# A nanobody at the loops and strands of a DUF3786 domain

A tryptophan, set in a loop between a lysine and a valine, was the landmark of our site. The target was a bacterial DUF3786 domain-containing protein, and the binder was a nanobody. Every structure and every change in binding here came from computational prediction, with nothing measured at the bench.

This was the target: MELSKQKNYQQSFDFACSSIQGMNLEERAKKAGANYEKGKGREKITVHFLLEPYHIQFPQIEFHSPSKKVVSLVTRILLLHYLIRADGNPLTGKWVAYKDITGGFLYAGVFARRVTEPLQRRFGKSAQSFKETGIRSGGEPVEIGDASFILQAFPYVPLQYVLWEGDEEFPPSVQLLFDASVDHYLTLEDMVVLGQVTTGRLINRSALSSDGSSCPPLCSPLAPACPAPGRDRDP

And this was the starting nanobody: EVQLVESGGGLVQPGGSLTLSCAASGFTDIFSMMAWYRQAPGKKRELVAYILDGGTSLYMKSVKGRFTISRDNAKNSVYLQMNSLRAEDTAVYYCAASEGRRGFQYWGQGTLVTVSS

Predicted structure:
Amino acid sequence: MELSKQKNYQQSFDFACSSIQGMNLEERAKKAGANYEKGKGREKITVHFLLEPYHIQFPQIEFHSPSKKVVSLVTRILLLHYLIRADGNPLTGKWVAYKDITGGFLYAGVFARRVTEPLQRRFGKSAQSFKETGIRSGGEPVEIGDASFILQAFPYVPLQYVLWEGDEEFPPSVQLLFDASVDHYLTLEDMVVLGQVTTGRLINRSALSSDGSSCPPLCSPLAPACPAPGRDRDP
Amino acid sequence: EVQLVESGGGLVQPGGSLTLSCAASGFTDIFSMMAWYRQAPGKKRELVAYILDGGTSLYMKSVKGRFTISRDNAKNSVYLQMNSLRAEDTAVYYCAASEGRRGFQYWGQGTLVTVSS
Repeated sequence: MELSKQKNYQQSFDFACSSIQGMNLEERAKKAGANYEKGKGREKITVHFLLEPYHIQFPQIEFHSPSKKVVSLVTRILLLHYLIRADGNPLTGKWVAYKDITGGFLYAGVFARRVTEPLQRRFGKSAQSFKETGIRSGGEPVEIGDASFILQAFPYVPLQYVLWEGDEEFPPSVQLLFDASVDHYLTLEDMVVLGQVTTGRLINRSALSSDGSSCPPLCSPLAPACPAPGRDRDP
Repeated sequence: EVQLVESGGGLVQPGGSLTLSCAASGFTDIFSMMAWYRQAPGKKRELVAYILDGGTSLYMKSVKGRFTISRDNAKNSVYLQMNSLRAEDTAVYYCAASEGRRGFQYWGQGTLVTVSS
């Protein structure tokens, strides 16, 4: 039974566009920790996502990134959902696992399959590679486990990764932790989608390393929380 | 002022068991993360296991299957059940707790575990 999957990301995007058009954009940006600019009948919100700026031009709702030719549909959805839901609640400083968030236990298996298990497979034999990849992605190292870093996905949504290497007797372990305020910014479904996007980015950036190997994306294109393969999967 | 005090260390034979306890005082809220670290003579201090207030835990590979971390949130206490002890488990064991976003802010003074015949 795969009724938890969403089959139409375009419908989700259209609904998000409809929802944000009725909102006060300056207030949304302020509560989201984003920048707001207004001039000559146009409004622009700039949101940092994975430490890169994304510009959203209103009223047309056009997405622009200085570092990418095309902003993927899943990234557009995440940006809008973050802006719509953000309430400005401060970070708590308490780290929680997805399964320990209210309601998250029911979907912990989906989170593991789409988010943490692919990281285990890619990095479980090399904590050094995981740490280097995290730092190259703008993560700030932390002294926990064999490798750990904090990656700022959104201004109010930090992600902490912790990895212990496996060996012949024991599999590796990977955890992704959220600040306990995360449900003020993302739904449980959005947390899975964010985790998938970030996992894919970390795996993709490791494929550019000097080890000469390349890992294909591990997410299923049929999963509602998995981004559809883009027309161009640029690193 | 938050204070953490470890107990339960001692001398034990290889293959034996010990339970470490960490009592907390001076706290105002449940710690988000608690942990056991250890430091053998001449070596860097290393994380053995951590546990979140929701119960999710993670272990270093050499202790997986032998050690179990648990906590009592009402007391902010943390425990380490150590089974099938080996000579390389000999170390001073430290309790740690986190209220912040980076690492652990509170540390105990340590309890010595010696595994020797």

Residues were numbered sequentially along each chain, without an antibody numbering scheme. That made our tryptophan the target's Trp95, and the nanobody's CDR3 met it. CDR2 and the neighboring framework covered the target's Ile144, Val162 and Trp164, while CDR1 lay against its Lys94. Each trial was built on, and compared with, the best design up to that point, which I called the parent.

## 1. Y50R and R102Y

The first pair, Y50R in CDR2 and R102Y in CDR3, was predicted to be severely damaging. In the parent, Tyr50 lay against the target's Ile144, Val162 and Trp164 and hydrogen-bonded to Gln175. The binder's Arg102 formed a salt bridge with the target's Glu140.

The variant could not be placed reliably on the target. A charge on a hydrophobic patch and a missing salt bridge were both plausible causes, and this trial could not separate them.

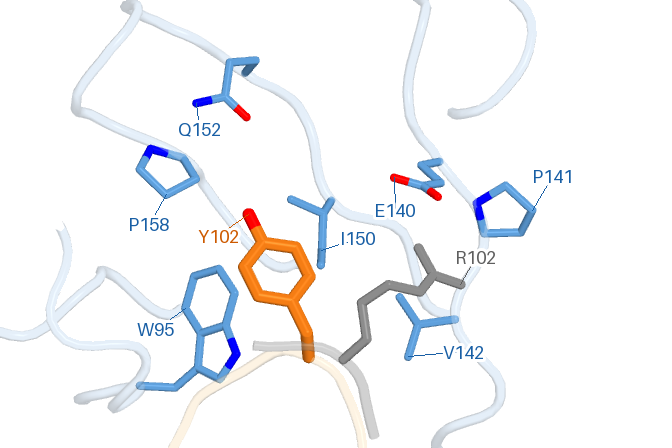
R102Y is laid onto the parent's pose, with the old side chain gray, the new one orange, and target residues including Glu140, Pro141 and Ile150 blue. The close-ups each come from a single predicted structure, whose polar contacts are dashed; a bond that most other predictions lack is treated as absent in the text.

## 2. R101V

Predicted binding was sharply reduced by R101V in CDR3. The parent's Arg101 used its backbone to hydrogen-bond to the target's Trp95, and with valine no convincing complex emerged.

Valine had the same backbone groups to offer, so that contact alone did not explain the loss. Perhaps a short side chain, branched close to the main chain, suited the shape of this loop poorly.

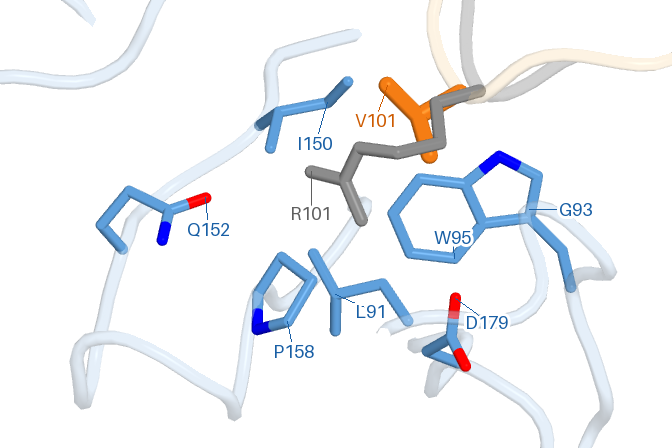
R101V is shown with the target's Leu91, Trp95, Pro158 and Asp179.

## 3. L52R

In CDR2, L52R was expected to hurt badly. The binder's Leu52 had nestled among the target's Val96, Ala97 and Leu177, all of them nonpolar. The arginine variant had no dependable binding mode, probably because a long, charged side chain would have to shed water there with no compensating charge among those neighbors.

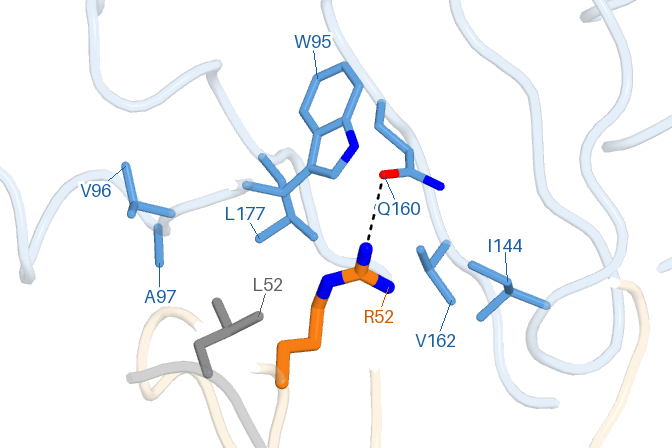
L52R appears among the target's Trp95, Val96, Ala97 and Leu177.

## 4. R102G

Removing a CDR3 side chain with R102G was expected to reduce affinity greatly. Besides its salt bridge to the target's Glu140, the parent's Arg102 rested against that glutamate and hydrogen-bonded to the backbone of Pro141.

Glycine could supply none of this, and the nanobody's position became uncertain. I took that as a sign that the charge pair mattered, although extra loop flexibility may have contributed.

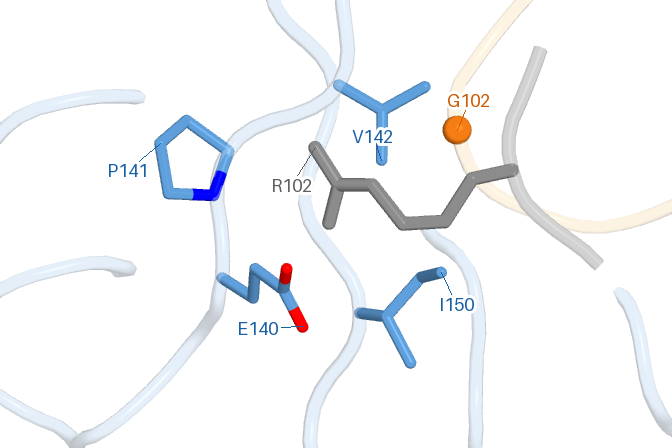
R102G is drawn beside the target's Glu140, Pro141, Val142 and Ile150.

## 5. T56W

T56W, in CDR2, was predicted to be highly damaging. The parent's threonine sat against Ala97 and Lys99 of the target and hydrogen-bonded to Asp100, in a helical stretch. Tryptophan replaced a small hydroxyl-bearing side chain with a large double ring, and no trustworthy pose remained. Crowding, loss of the hydrogen bond, or both could have been responsible.

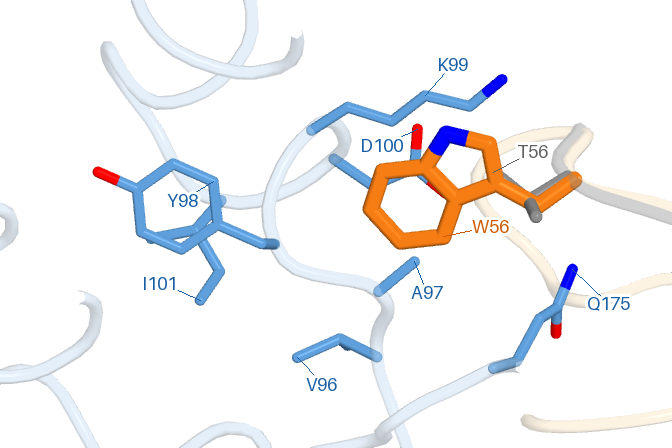
T56W is laid onto the parent's pose near the target's Ala97, Lys99 and Asp100.

## 6. R101Y

With R101Y in CDR3, predicted binding was improved. Tyrosine kept the backbone hydrogen bond that arginine had made to the target's Trp95. It also settled against Leu91, Gly93, Trp95, Pro158 and Asp179, and added a hydrogen bond to that aspartate. The ring apparently suited a mostly nonpolar recess with a polar partner for its hydroxyl.

Elsewhere, the binder's Leu52 gained contact with the target's Trp95, while its Tyr50 stopped packing against the target's Gln175. This variant became the parent.

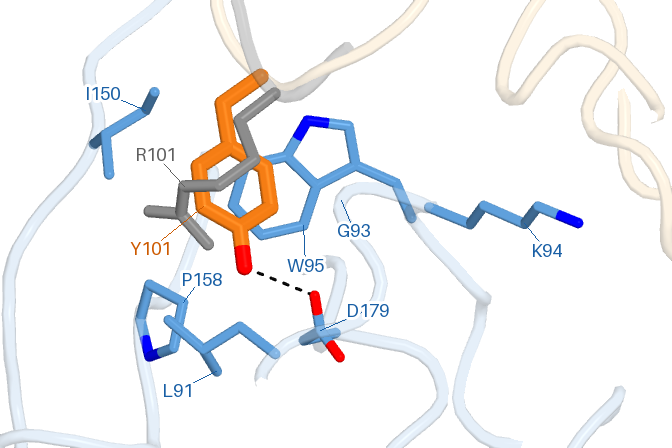
R101Y is shown among the target's Leu91, Gly93, Trp95, Pro158 and Asp179.

## 7. Y101E

At the same position, Y101E was expected to hurt severely. Glutamate gave up the ring that had lain against the target's Trp95 and Pro158, and it would have brought a negative charge toward Asp179. Lost packing and repulsion were reasonable inferences, though the variant yielded no reliable complex in which to check them.

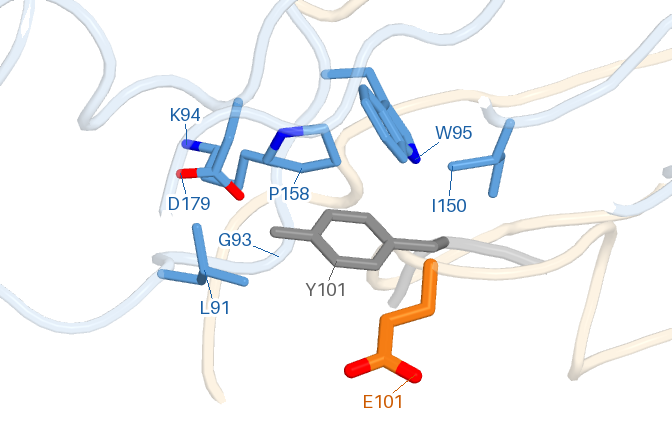
Y101E appears with the target's Trp95, Pro158 and Asp179.

## 8. T56S and L58M

Together, the CDR2 mutations T56S and L58M were predicted to be advantageous. Like threonine, Ser56 hydrogen-bonded to the target's Asp100 through both backbone and side chain, but it no longer leaned on Ala97 and Lys99. The binder's Met58 kept leucine's contacts with the target's Trp164, Ser173 and Gln175 and also reached Val174. Over in CDR3, Arg102 picked up contact with the target's Ile150.

Flexible methionine may have followed the strand more closely, or serine may have fitted more easily beside the helix. Neither was tested alone, and both were carried forward.

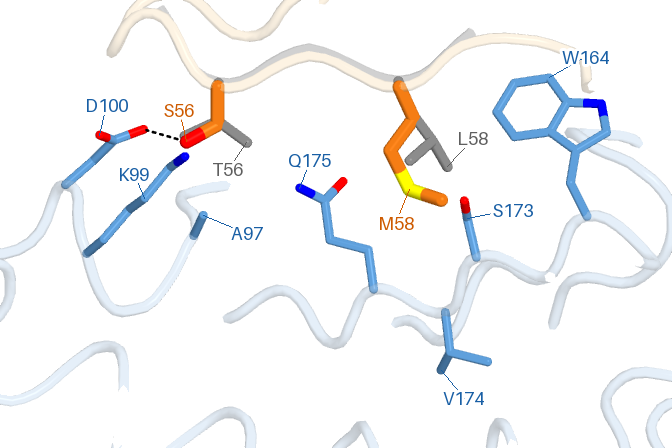
T56S and L58M are shown with target residues including Asp100, Trp164, Val174 and Gln175.

## 9. S56A and Y59D

Another CDR2 pair, S56A and Y59D, left predicted binding greatly reduced. Alanine lacked the hydroxyl that Ser56 had offered the target's Asp100. The binder's Tyr59 had only grazed the target's Trp164, but swapping it for a charged aspartate could have unsettled the nanobody locally. With no dependable pose for the variant, I could not assign the blame.

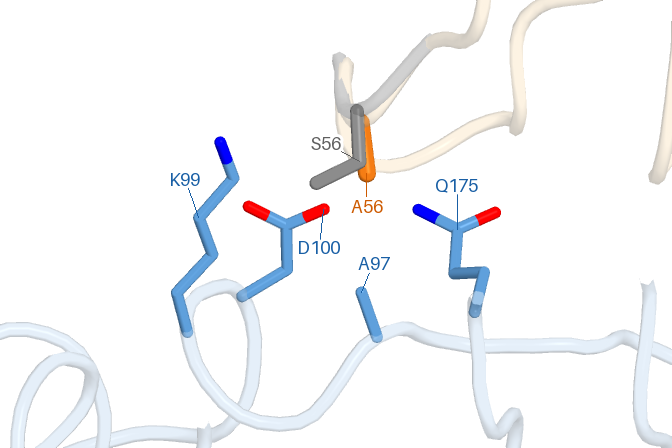
S56A is laid onto the parent's pose beside the target's Ala97, Lys99, Asp100 and Gln175.

## 10. S32N and Y101L

S32N in CDR1, combined with Y101L in CDR3, was expected to reduce affinity. Asn32 preserved serine's contact with the target's Lys94 and its hydrogen bond to the Trp95 backbone, and added packing against Trp95.

The binder's Leu101 still met the target's Gly93 and Trp95 and kept its backbone hydrogen bond, but it lost tyrosine's hold on Pro158 and Asp179. That shorter reach was a plausible cause, although the two mutations were not separated.

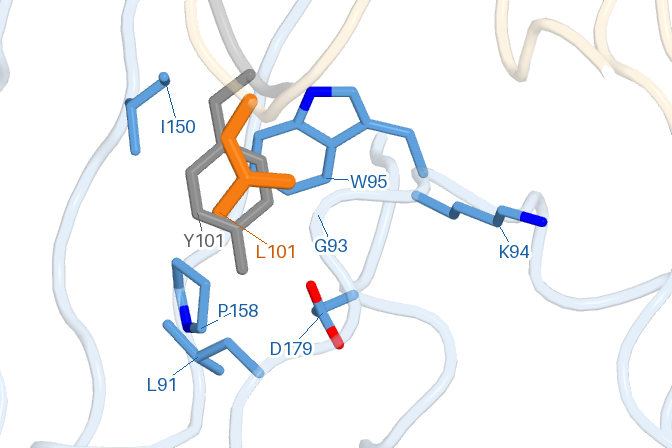
Y101L is drawn with the target's Gly93, Trp95, Pro158 and Asp179.

## 11. S56G

On its own, S56G in CDR2 was predicted to be very damaging. The parent's serine had hydrogen-bonded to the target's Asp100, and the glycine variant found no convincing place on the target.

Threonine and serine had both been accommodated here, unlike the residues without a hydroxyl. That pattern suggested a real role for the side-chain hydrogen bond, though glycine might also have loosened the loop.

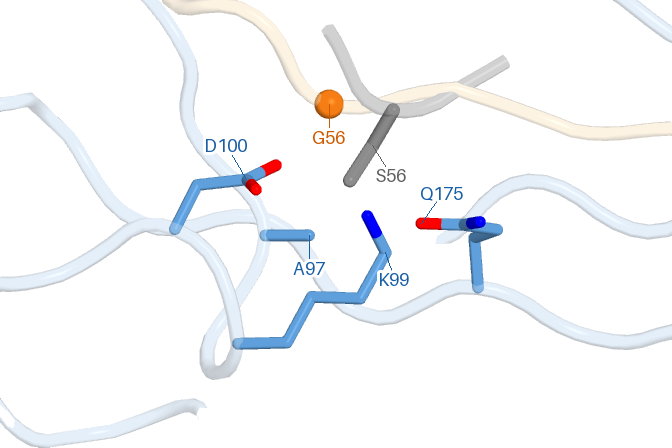
S56G appears beside the target's Ala97, Lys99 and Asp100.

## 12. D53V

D53V, also in CDR2, was expected to enhance affinity. The aspartate had only brushed the target's Lys94, and valine made similarly light contact with Lys94, Trp95 and Val96. Meanwhile, the binder's Ser32 gained a hydrogen bond to the backbone of the target's Gly93.

Such faint contacts did not fully explain the gain. Possibly an uncharged side chain let the nanobody sit more comfortably against this loop. Val53 joined the parent.

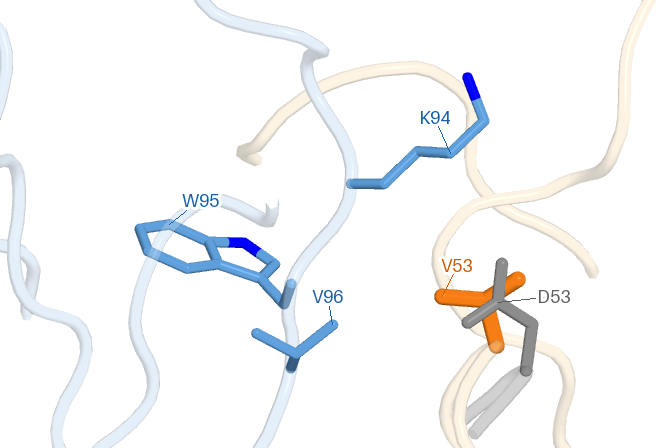
D53V is shown next to the target's Lys94, Trp95 and Val96.

## 13. Y59M

Predicted binding was essentially unchanged by Y59M in CDR2. Tyrosine and methionine each just skimmed the target's Trp164, so the aromatic ring seemed to contribute little to the interface. The parent kept Tyr59.

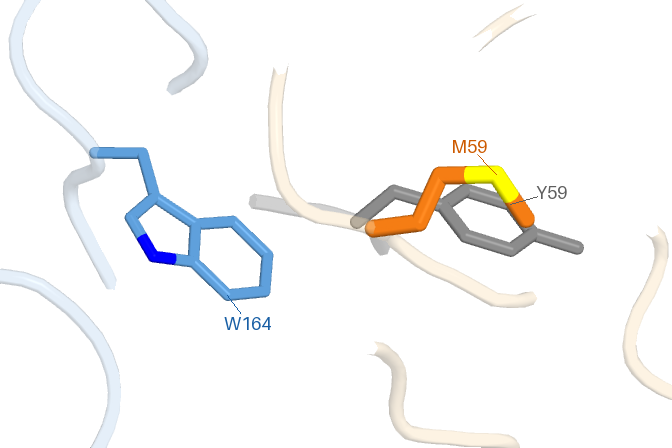
Y59M is drawn with the target's Trp164.

## 14. S32N and S56Y

Pairing S32N in CDR1 with S56Y in CDR2 was expected to hurt a great deal. Asn32 retained serine's hydrogen bonds to the target's Gly93 and Trp95 backbone and again added packing against Trp95. The binder's Tyr56 lay against the target's Ala97, Lys99 and Gln175 and hydrogen-bonded to Gln175, but serine's bonds to Asp100 were gone.

Elsewhere, the binder's Val53 pressed onto the target's Lys94, and its Tyr101 lost the backbone hydrogen bond to Trp95. Asparagine's share remained unknown, but the result fitted the idea that position 56 needed its hydroxyl on a short side chain.

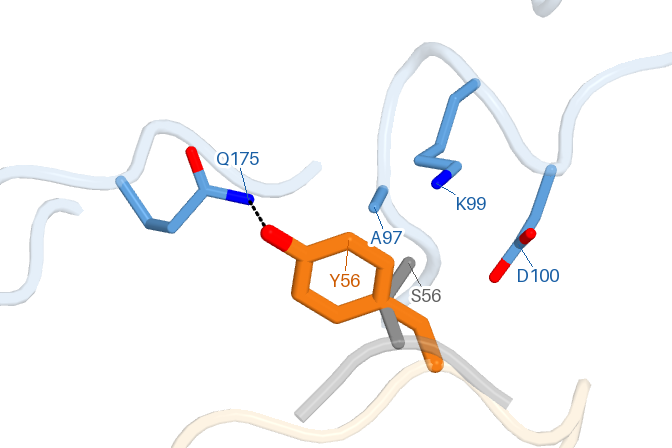
S56Y appears among the target's Ala97, Lys99, Asp100 and Gln175.

## 15. Y101N and R102L

The adjacent CDR3 mutations Y101N and R102L were expected to reduce affinity steeply. Asn101 touched the target's Trp95 and Ile150, but lacked tyrosine's broader packing and its hydrogen bonds to Trp95 and Asp179. The binder's Leu102 made no lasting contact where arginine had paired with the target's Glu140. Either loss could have been costly, judging from the earlier single mutations.

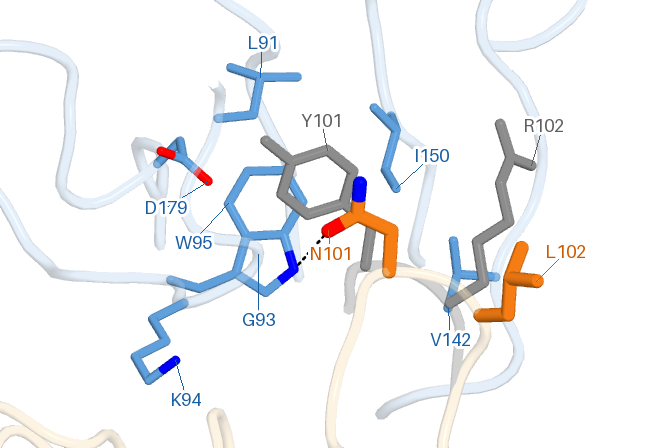
Y101N and R102L are shown with target residues including Trp95, Val142, Ile150 and Asp179.

## 16. R102K

R102K in CDR3 was predicted to be tolerated, with little change either way. Lysine kept the salt bridge to the target's Glu140, without arginine's packing against that residue. Set beside the glycine, tyrosine and leucine variants, this suggested that positive charge was the main requirement. Arg102 stayed in the parent.

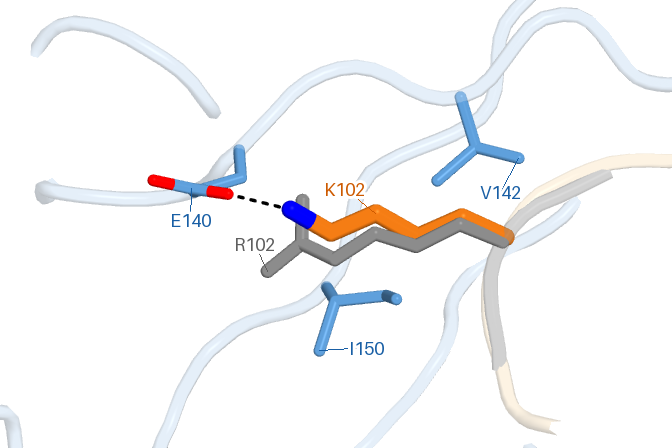
R102K is drawn beside the target's Glu140, Val142 and Ile150.

## The resulting design and what the target asked of it

The best design overall came from trial 12 and carried D53V, T56S, L58M and R101Y. Its predicted binding was greatly improved over the start, and its interface was modelled with confidence.

This was its sequence: EVQLVESGGGLVQPGGSLTLSCAASGFTDIFSMMAWYRQAPGKKRELVAYILVGGSSMYMKSVKGRFTISRDNAKNSVYLQMNSLRAEDTAVYYCAASEGYRGFQYWGQGTLVTVSS

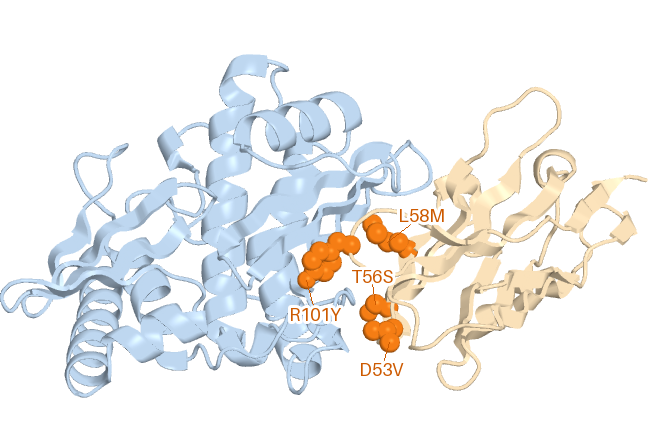
The whole final complex is shown with the target pale blue, the binder pale orange, and the side chains that differ from the start as orange spheres.

So what did this target want from a binder? In CDR3, the predictions favored tyrosine at position 101, with its ring against the target's Trp95 and its hydroxyl within reach of Asp179. Next door, at 102, they favored arginine or lysine facing the target's Glu140.

In CDR2, they favored a small hydroxyl-bearing residue at 56 for the target's Asp100, and valine over aspartate at 53. The binder's Tyr50, Leu52 and Met58 supplied largely nonpolar cover for the target's Val96, Ile144, Val162, Trp164 and Leu177, while position 59 accepted either tyrosine or methionine.

The predictions argued against arginine at 52, and possibly at 50, where it was never tested alone. They also disfavored a short or acidic side chain at 101, a neutral one at 102, and anything at 56 that was bulky or lacked the hydroxyl.